Client: The target is the plasmid stabilization system protein ParE from Aureimonas, with this sequence: MRPVIFAPEAIHDIQEIHDALWERFGPLQAARSIARLLAHCEGFARFPERGRLRNDLRTGLRLVGYRRLASIAFFVDTKQVTILRVFGAGRDITSADFKRG

The starting design is a 64-residue minibinder: MDVKTFSRFFPFVLQLAVKFLENGDDKKDIIENVEKEFRKKFGNPDDEESAFLDYIIAKLRKKL

The two are predicted to dock like this:
């Protein structure tokens, strides 16, 4: 198994998703949804080659959706899986989202 | 940050916050009790864990 690492931007993204869920559905539903999302991210350690390769956005980048809640952008290399971003549902994802960190 | 570590800490903090909100605690007490219960559960965090906890608490404080 490879470690799964969140980039700082992905951590911020997840907290923004939490805040949005809190505003719409309250703190209990937000907490439950975040726990499920994070359990899903842990699964990348065992099955990292998922989603679609999106070299058009950034070389080596993969995107995979999660329950219409998020699109998870990540790299897989020999040492680790790096989750760069976790985009909320309905977000247009472009190459600008991956420039200059 | 390791997803395993984040997954242990963030949902735990969020669930505590829900518990204390349901108890009717005010904002200041919720934050203090969340920090207290976190240290009780996980012990004294290392430097990376402390920075992460501070960040989560700051975000929670703004939300409350």
């Amino acid at each position: 198994m490879r470690p799964v690492i969140f980039a700082p931007e992905a951590i911020h993204d997840i907290q923004e998703i939490h805040d949005a869920l809190w505003e719409r559905f309250g703190p209990l539903q937000a907490a439950r949804s975040i726990a499920r999302l994070l359990a899903h991210c842990e699964g990348f350690a065992r099955f990292p080659e998922r989603g679609r390769l999106r070299n058009d956005l950034r070389t080596g980048l993969r995107l995979v959706g999660y329950r219409r809640l998020a699109s998870i952008a990540f790299f897989v290399d020999t040492k680790q899986v790096t989750i760069l971003r976790v985009f909320g549902a309905g977000r247009d994802i472009t190459s600008a989202d991956f420039k200059r960190g | 940050m390791d997803v395993k570590t984040f997954s242990r800490f963030f949902p735990f903090v969020l669930q505590l916050a829900v518990k204390f909100l349901e108890n009717g605690d005010d904002k200041k007490d919720i934050i203090e009790n969340v920090e207290k219960e976190f240290r009780k559960k996980f012990g004294n965090p290392d430097d990376e864990e402390s920075a992460f906890l501070d960040y989560i608490i700051a975000k929670l404080r703004k939300k409350l």

Where does it sit?

Consultant: On a largely helical face and an adjoining strand. The binder's N-terminus hydrogen-bonds to the backbone of target V4 and F6. Its first helix covers a hydrophobic stretch including target I11, I14, I34 and L38, while its third meets target Q15, D19, W22 and E23. All structures, and all verdicts on whether binding rises, falls or holds, are computed rather than measured.

Client: What does the swap L21->I do in the binder's first helix?

Consultant: It is predicted to be helpful, and becomes the current lead. Isoleucine rests against target W22 and P27, just as leucine does. Its branched shape may fit those rings better, but the contacts alone don't explain the gain.

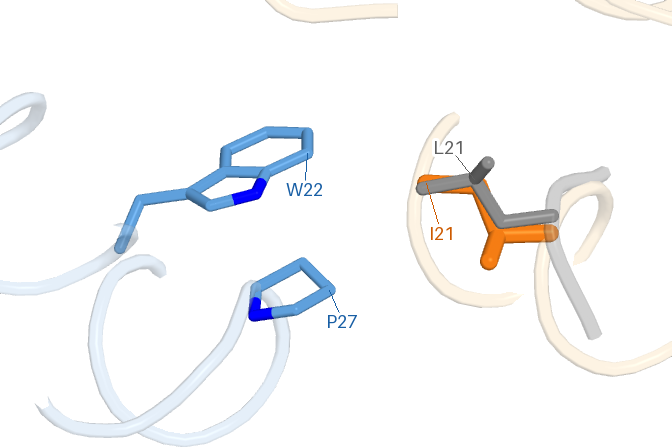
L21->I beside target W22 and P27, with the old side chain gray, the new one orange and target residues blue. The close-ups each come from a single predicted structure, whose polar contacts are dashed; the discussion ignores those that don't recur across predictions.

Client: And F6->K, in the same helix?

Consultant: Expect a large reduction in affinity, so the binder keeps F6. Its ring nestles among target F6, I11, I14 and L38, whereas the lysine variant cannot be placed reliably on the target. A charge is probably poorly tolerated in such a greasy pocket.

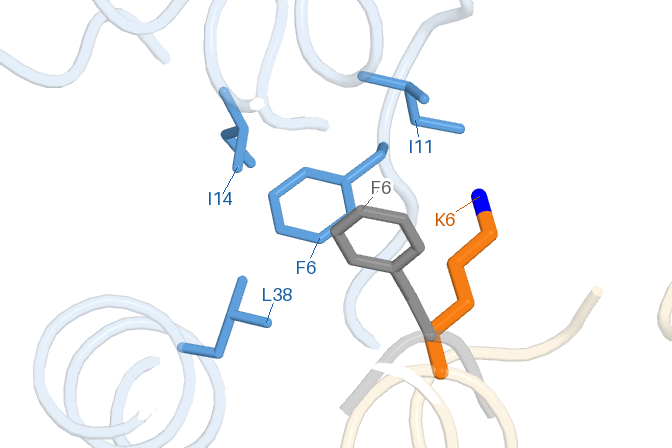
F6->K, overlaid on the earlier design's pose, with target F6, I11, I14 and L38.

Client: What about P11->N?

Consultant: That swap is expected to enhance affinity and joins the current lead. Proline touches target A35 and L38, asparagine only A35. Elsewhere, binder K4 reaches target E42, and binder Y55 hydrogen-bonds to target H18 and the Q15 backbone. Proline lacks the backbone NH a helix normally uses, so replacing it may let the first helix settle.

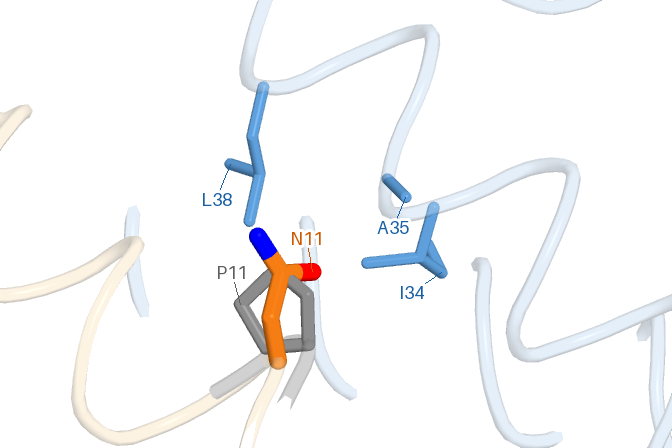
P11->N with target I34, A35 and L38.

Client: How does M1->W + K59->I fare?

Consultant: The pair is predicted to be harmful and is dropped. At the N-terminus, tryptophan keeps the backbone bond to target F6 and adds contact with target I11. In the third helix, isoleucine still touches target D19 but gives up lysine's salt bridge to it and the contact with target W22. Either swap could be responsible.

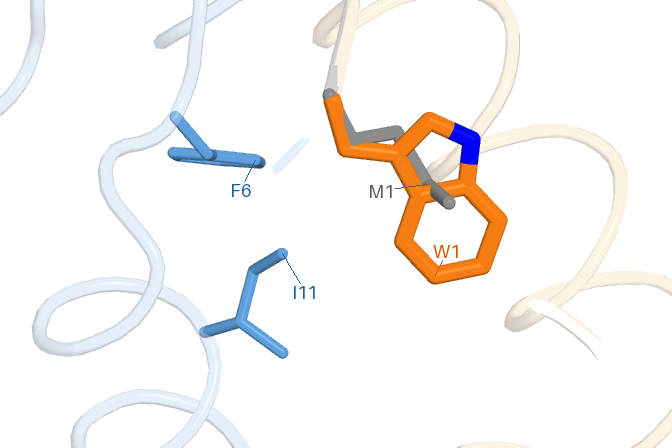
M1->W with target F6 and I11.

Client: What happens with F10->N + V18->W?

Consultant: This trial is predicted to be very harmful, and neither swap stays. Binder F10 spans target I14, Q15, H18 and I34, while asparagine reaches only target L38. Tryptophan meets the same target P27 and L28 as valine. Losing the central aromatic ring is a plausible cause, though the added bulk at 18 may also matter.

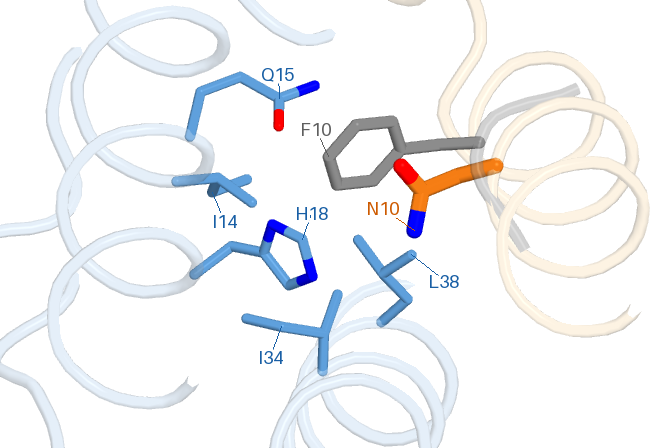
F10->N with target I14, Q15, H18, I34 and L38.

Client: Suppose we take I21->V?

Consultant: Affinity is expected to fall, so isoleucine remains. Valine, one carbon shorter, keeps target P27 but no longer reaches target W22. This suggests the position needs enough length to bridge both rings.

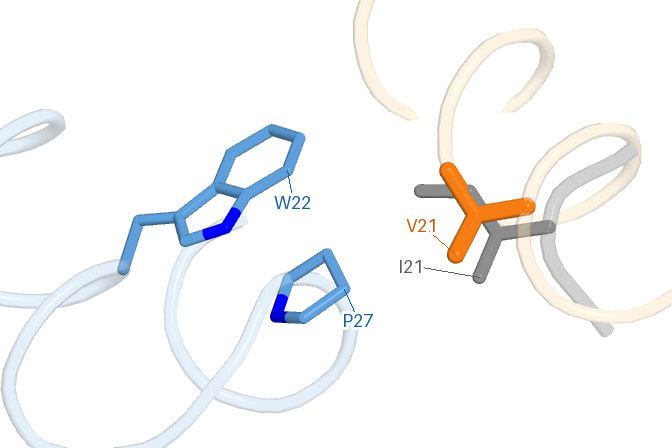
I21->V with target W22 and P27.

Client: And N11->H?

Consultant: The prediction is that it is very harmful, so asparagine stays. Histidine only grazes target A35. Binder F10 also loses target I14 and Q15, and binder L14 loses target I34. The larger ring may disturb how the helix sits, which would mean that removing proline is not enough and the replacement must also fit.

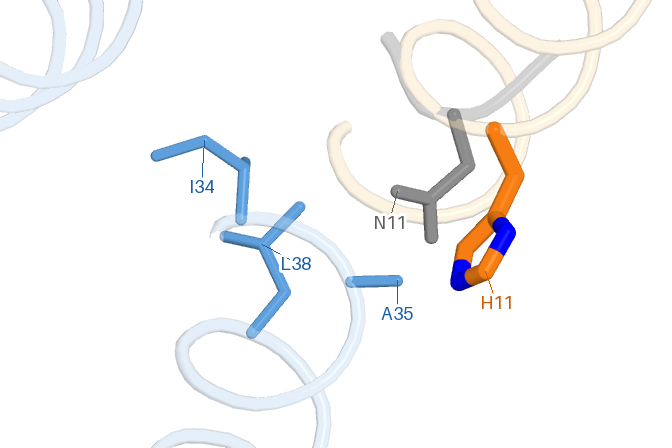
N11->H with target I34, A35 and L38.

Client: In the third helix, what does Y55->F + I56->Q do?

Consultant: Together they are predicted to be helpful, and both enter the current lead. Phenylalanine still leans on target Q15 but drops tyrosine's hydrogen bonds to the Q15 backbone and target H18. Position 56 trades faint contact with target H18 and W22 for faint contact with Q15. Binder F10 regains target L38, and binder L60 regains W22. Better packing may outweigh the lost bonds, but neither swap can be credited alone.

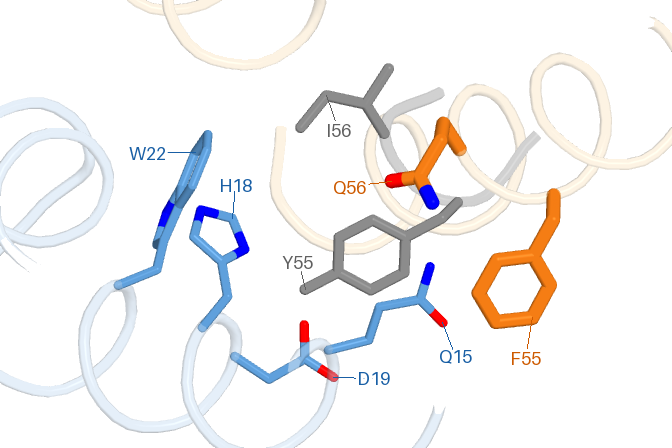
Y55->F + I56->Q with target Q15, H18, D19 and W22.

Client: Near the N-terminus, what about V3->A?

Consultant: It is predicted to be harmless, with no clear gain, so valine stays. Alanine loses target I5, C41 and E42, yet still touches target V4 and F6 and keeps the backbone hydrogen bond to V4. That bond may matter more than the extra side-chain contacts.

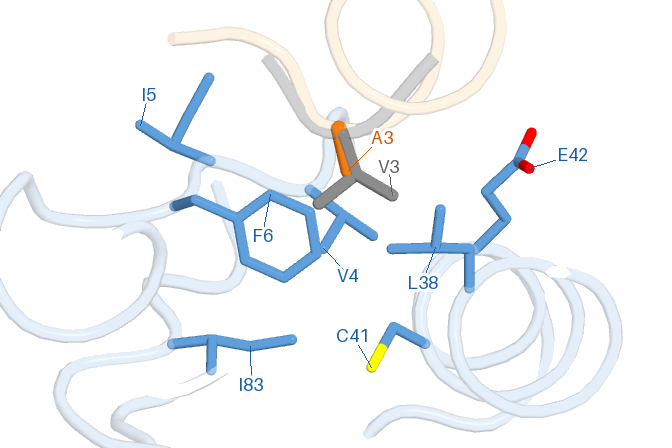
V3->A with target V4, I5, F6, C41 and E42.

Client: What is the outcome for K59->A?

Consultant: Expected affinity is about the same, and the current lead stands. Lysine's salt bridge to target D19 disappears, and alanine makes no lasting contact. The bridge seems dispensable, perhaps because binder K63 also pairs with D19.

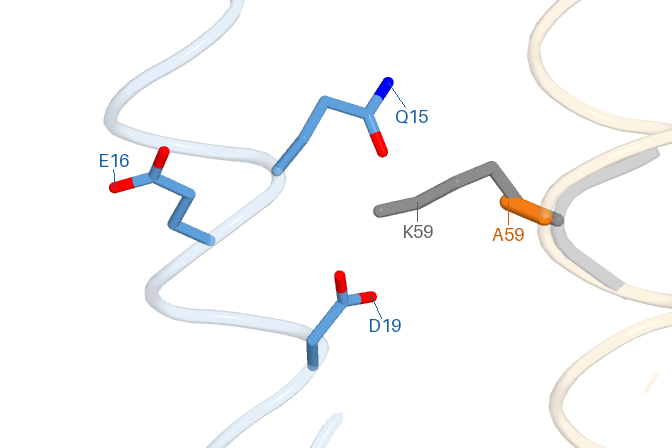
K59->A with target Q15, E16 and D19.

Client: And F52->W, earlier in that helix?

Consultant: This one is predicted to be harmless, and is not adopted. Phenylalanine only brushes target Q15, whereas tryptophan hydrogen-bonds to it, as binder Q56 now does too. Such bonds may gain little over those the same groups can make with water.

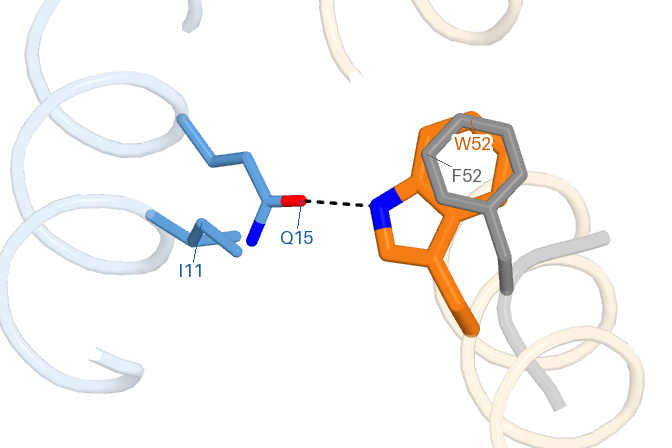
F52->W with target I11 and Q15.

Client: How about K59->Q?

Consultant: No real change in affinity is expected, so lysine stays for this trial. Glutamine replaces the salt bridge with only glancing contact to target Q15 and D19. As with alanine, the charge appears unnecessary.

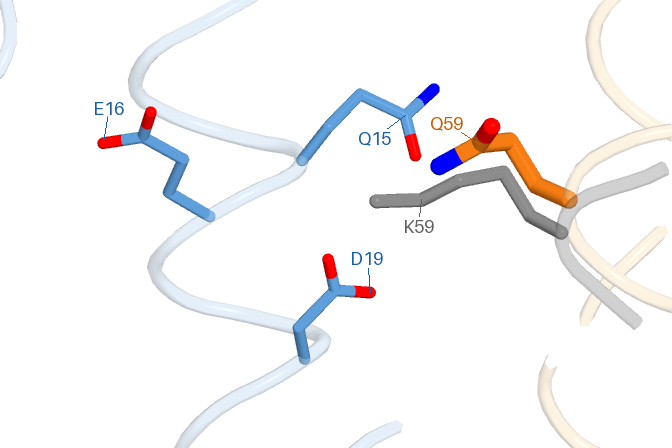
K59->Q with target Q15, E16 and D19.

Client: What does F10->W + E22->D give?

Consultant: The combination is expected to reduce affinity and is set aside. Tryptophan keeps target H18, I34 and L38 but loses I14 and Q15, while binder L14 slips off target A31 and I34. Aspartate loses glutamate's marginal contact with target L28. The bigger ring may crowd its neighbors, though the two swaps aren't separated.

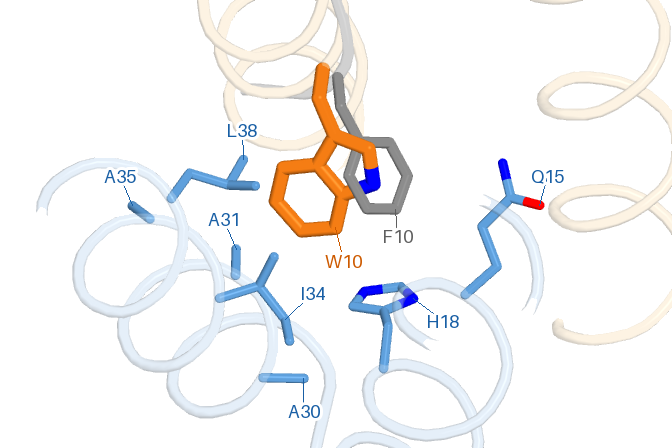
F10->W with target Q15, H18, A31, I34 and L38.

Client: Near the C-terminus, what about K63->H?

Consultant: It is predicted to be harmless, leaving the current lead as it is. Like lysine, histidine lies against target D19 and W22, and it substitutes a hydrogen bond for the salt bridge to D19. Either kind of polar pairing seems adequate.

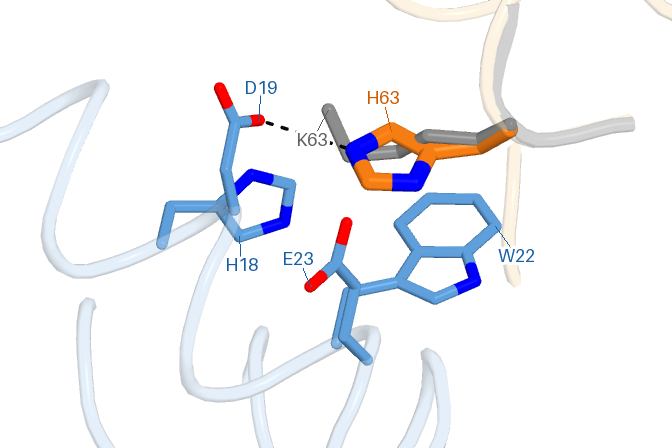
K63->H with target H18, D19, W22 and E23.

Client: And V3->I?

Consultant: That is predicted to be harmful, so valine is retained. The backbone bond to target V4 survives, but contact with target I5 goes, and binder F10 loses target L38. Since alanine also loses I5 without penalty, the likelier problem is extra bulk in a tight spot.

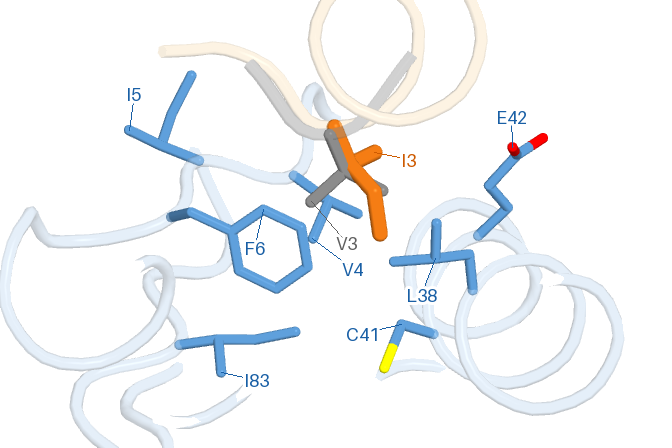
V3->I with target V4, I5, F6, L38, C41 and E42.

Client: How does L14->I + I21->A turn out?

Consultant: Lower affinity is expected, and both are discarded. Isoleucine at 14 keeps target H18 and A31 but misses I34. Alanine at 21 holds neither target W22 nor P27. That agrees with the valine result there, although the swap at 14 may share the blame.

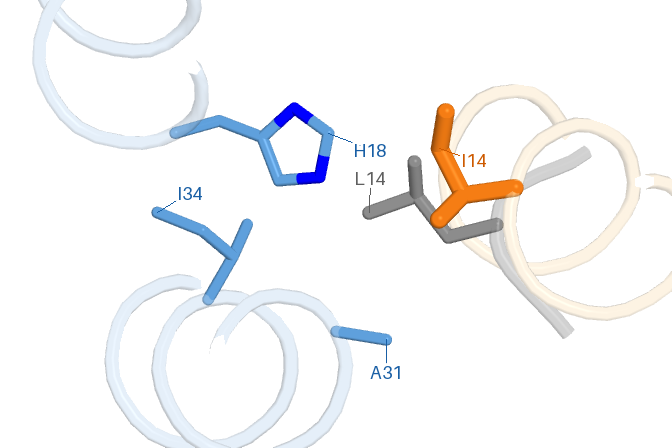
L14->I with target H18, A31 and I34.

Client: What about M1->N + K59->L?

Consultant: This pair is expected to enhance affinity and becomes the current lead. Asparagine preserves the backbone bond to target F6. Leucine exchanges the D19 salt bridge for packing against target H18, D19 and W22. The first helix's contacts shift too: binder F10 gains target I11 and loses H18, while binder F6 loses target I14 and L38. Leucine may cover the histidine and tryptophan rings in a way alanine, glutamine and isoleucine don't, but its share can't be separated from asparagine's.

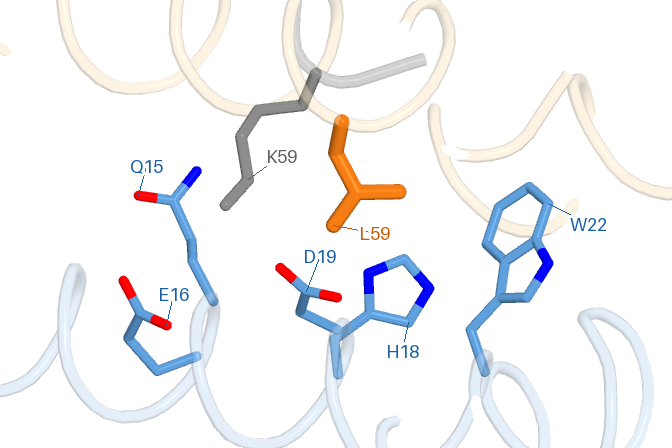
K59->L with target Q15, E16, H18, D19 and W22.

Client: Which design is best overall?

Consultant: The one carrying M1->N + P11->N + L21->I + Y55->F + I56->Q + K59->L. It is predicted to bind far better than the start, with a confidently modelled interface. Its sequence is: NDVKTFSRFFNFVLQLAVKFIENGDDKKDIIENVEKEFRKKFGNPDDEESAFLDFQIALLRKKL

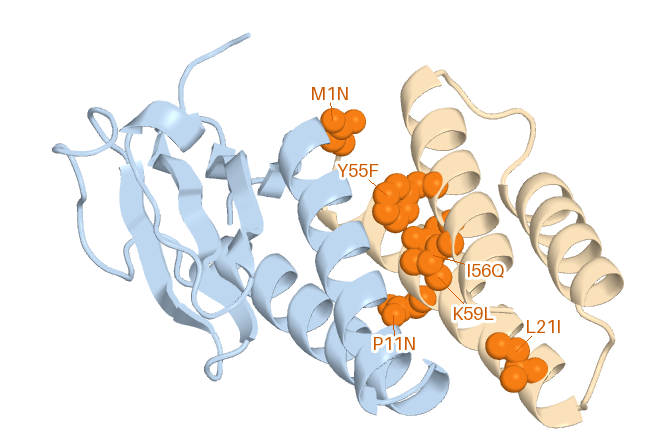
The final complex, with the target pale blue, the binder pale orange and side chains that differ from the start as orange spheres.

Client: So what does this target want from a binder?

Consultant: The predictions favor a closely fitted hydrophobic face on the first helix. Binder F6 and F10 supply phenylalanine rings over the patch around target F6, I11, I14, I34 and L38. Binder L14 and V18 continue that face, and isoleucine at 21 bridges target W22 and P27. Position 11 does best with compact, polar asparagine. At the N-terminus, keep the backbone bonds to target V4 and F6, with valine or alanine at 3.

On the third helix, the predictions favor F55 together with Q56 beside target Q15, and L59 against target H18 and W22, supported only in combination with binder N1. Lysine or histidine at 63 serves for target D19. Extra hydrogen bonds to target Q15 bring no clear predicted gain.

Avoid lysine at 6, histidine at 11, isoleucine at 3 and short side chains at 21. Be wary of replacing binder F10, since both paired trials that do so are predicted to be harmful.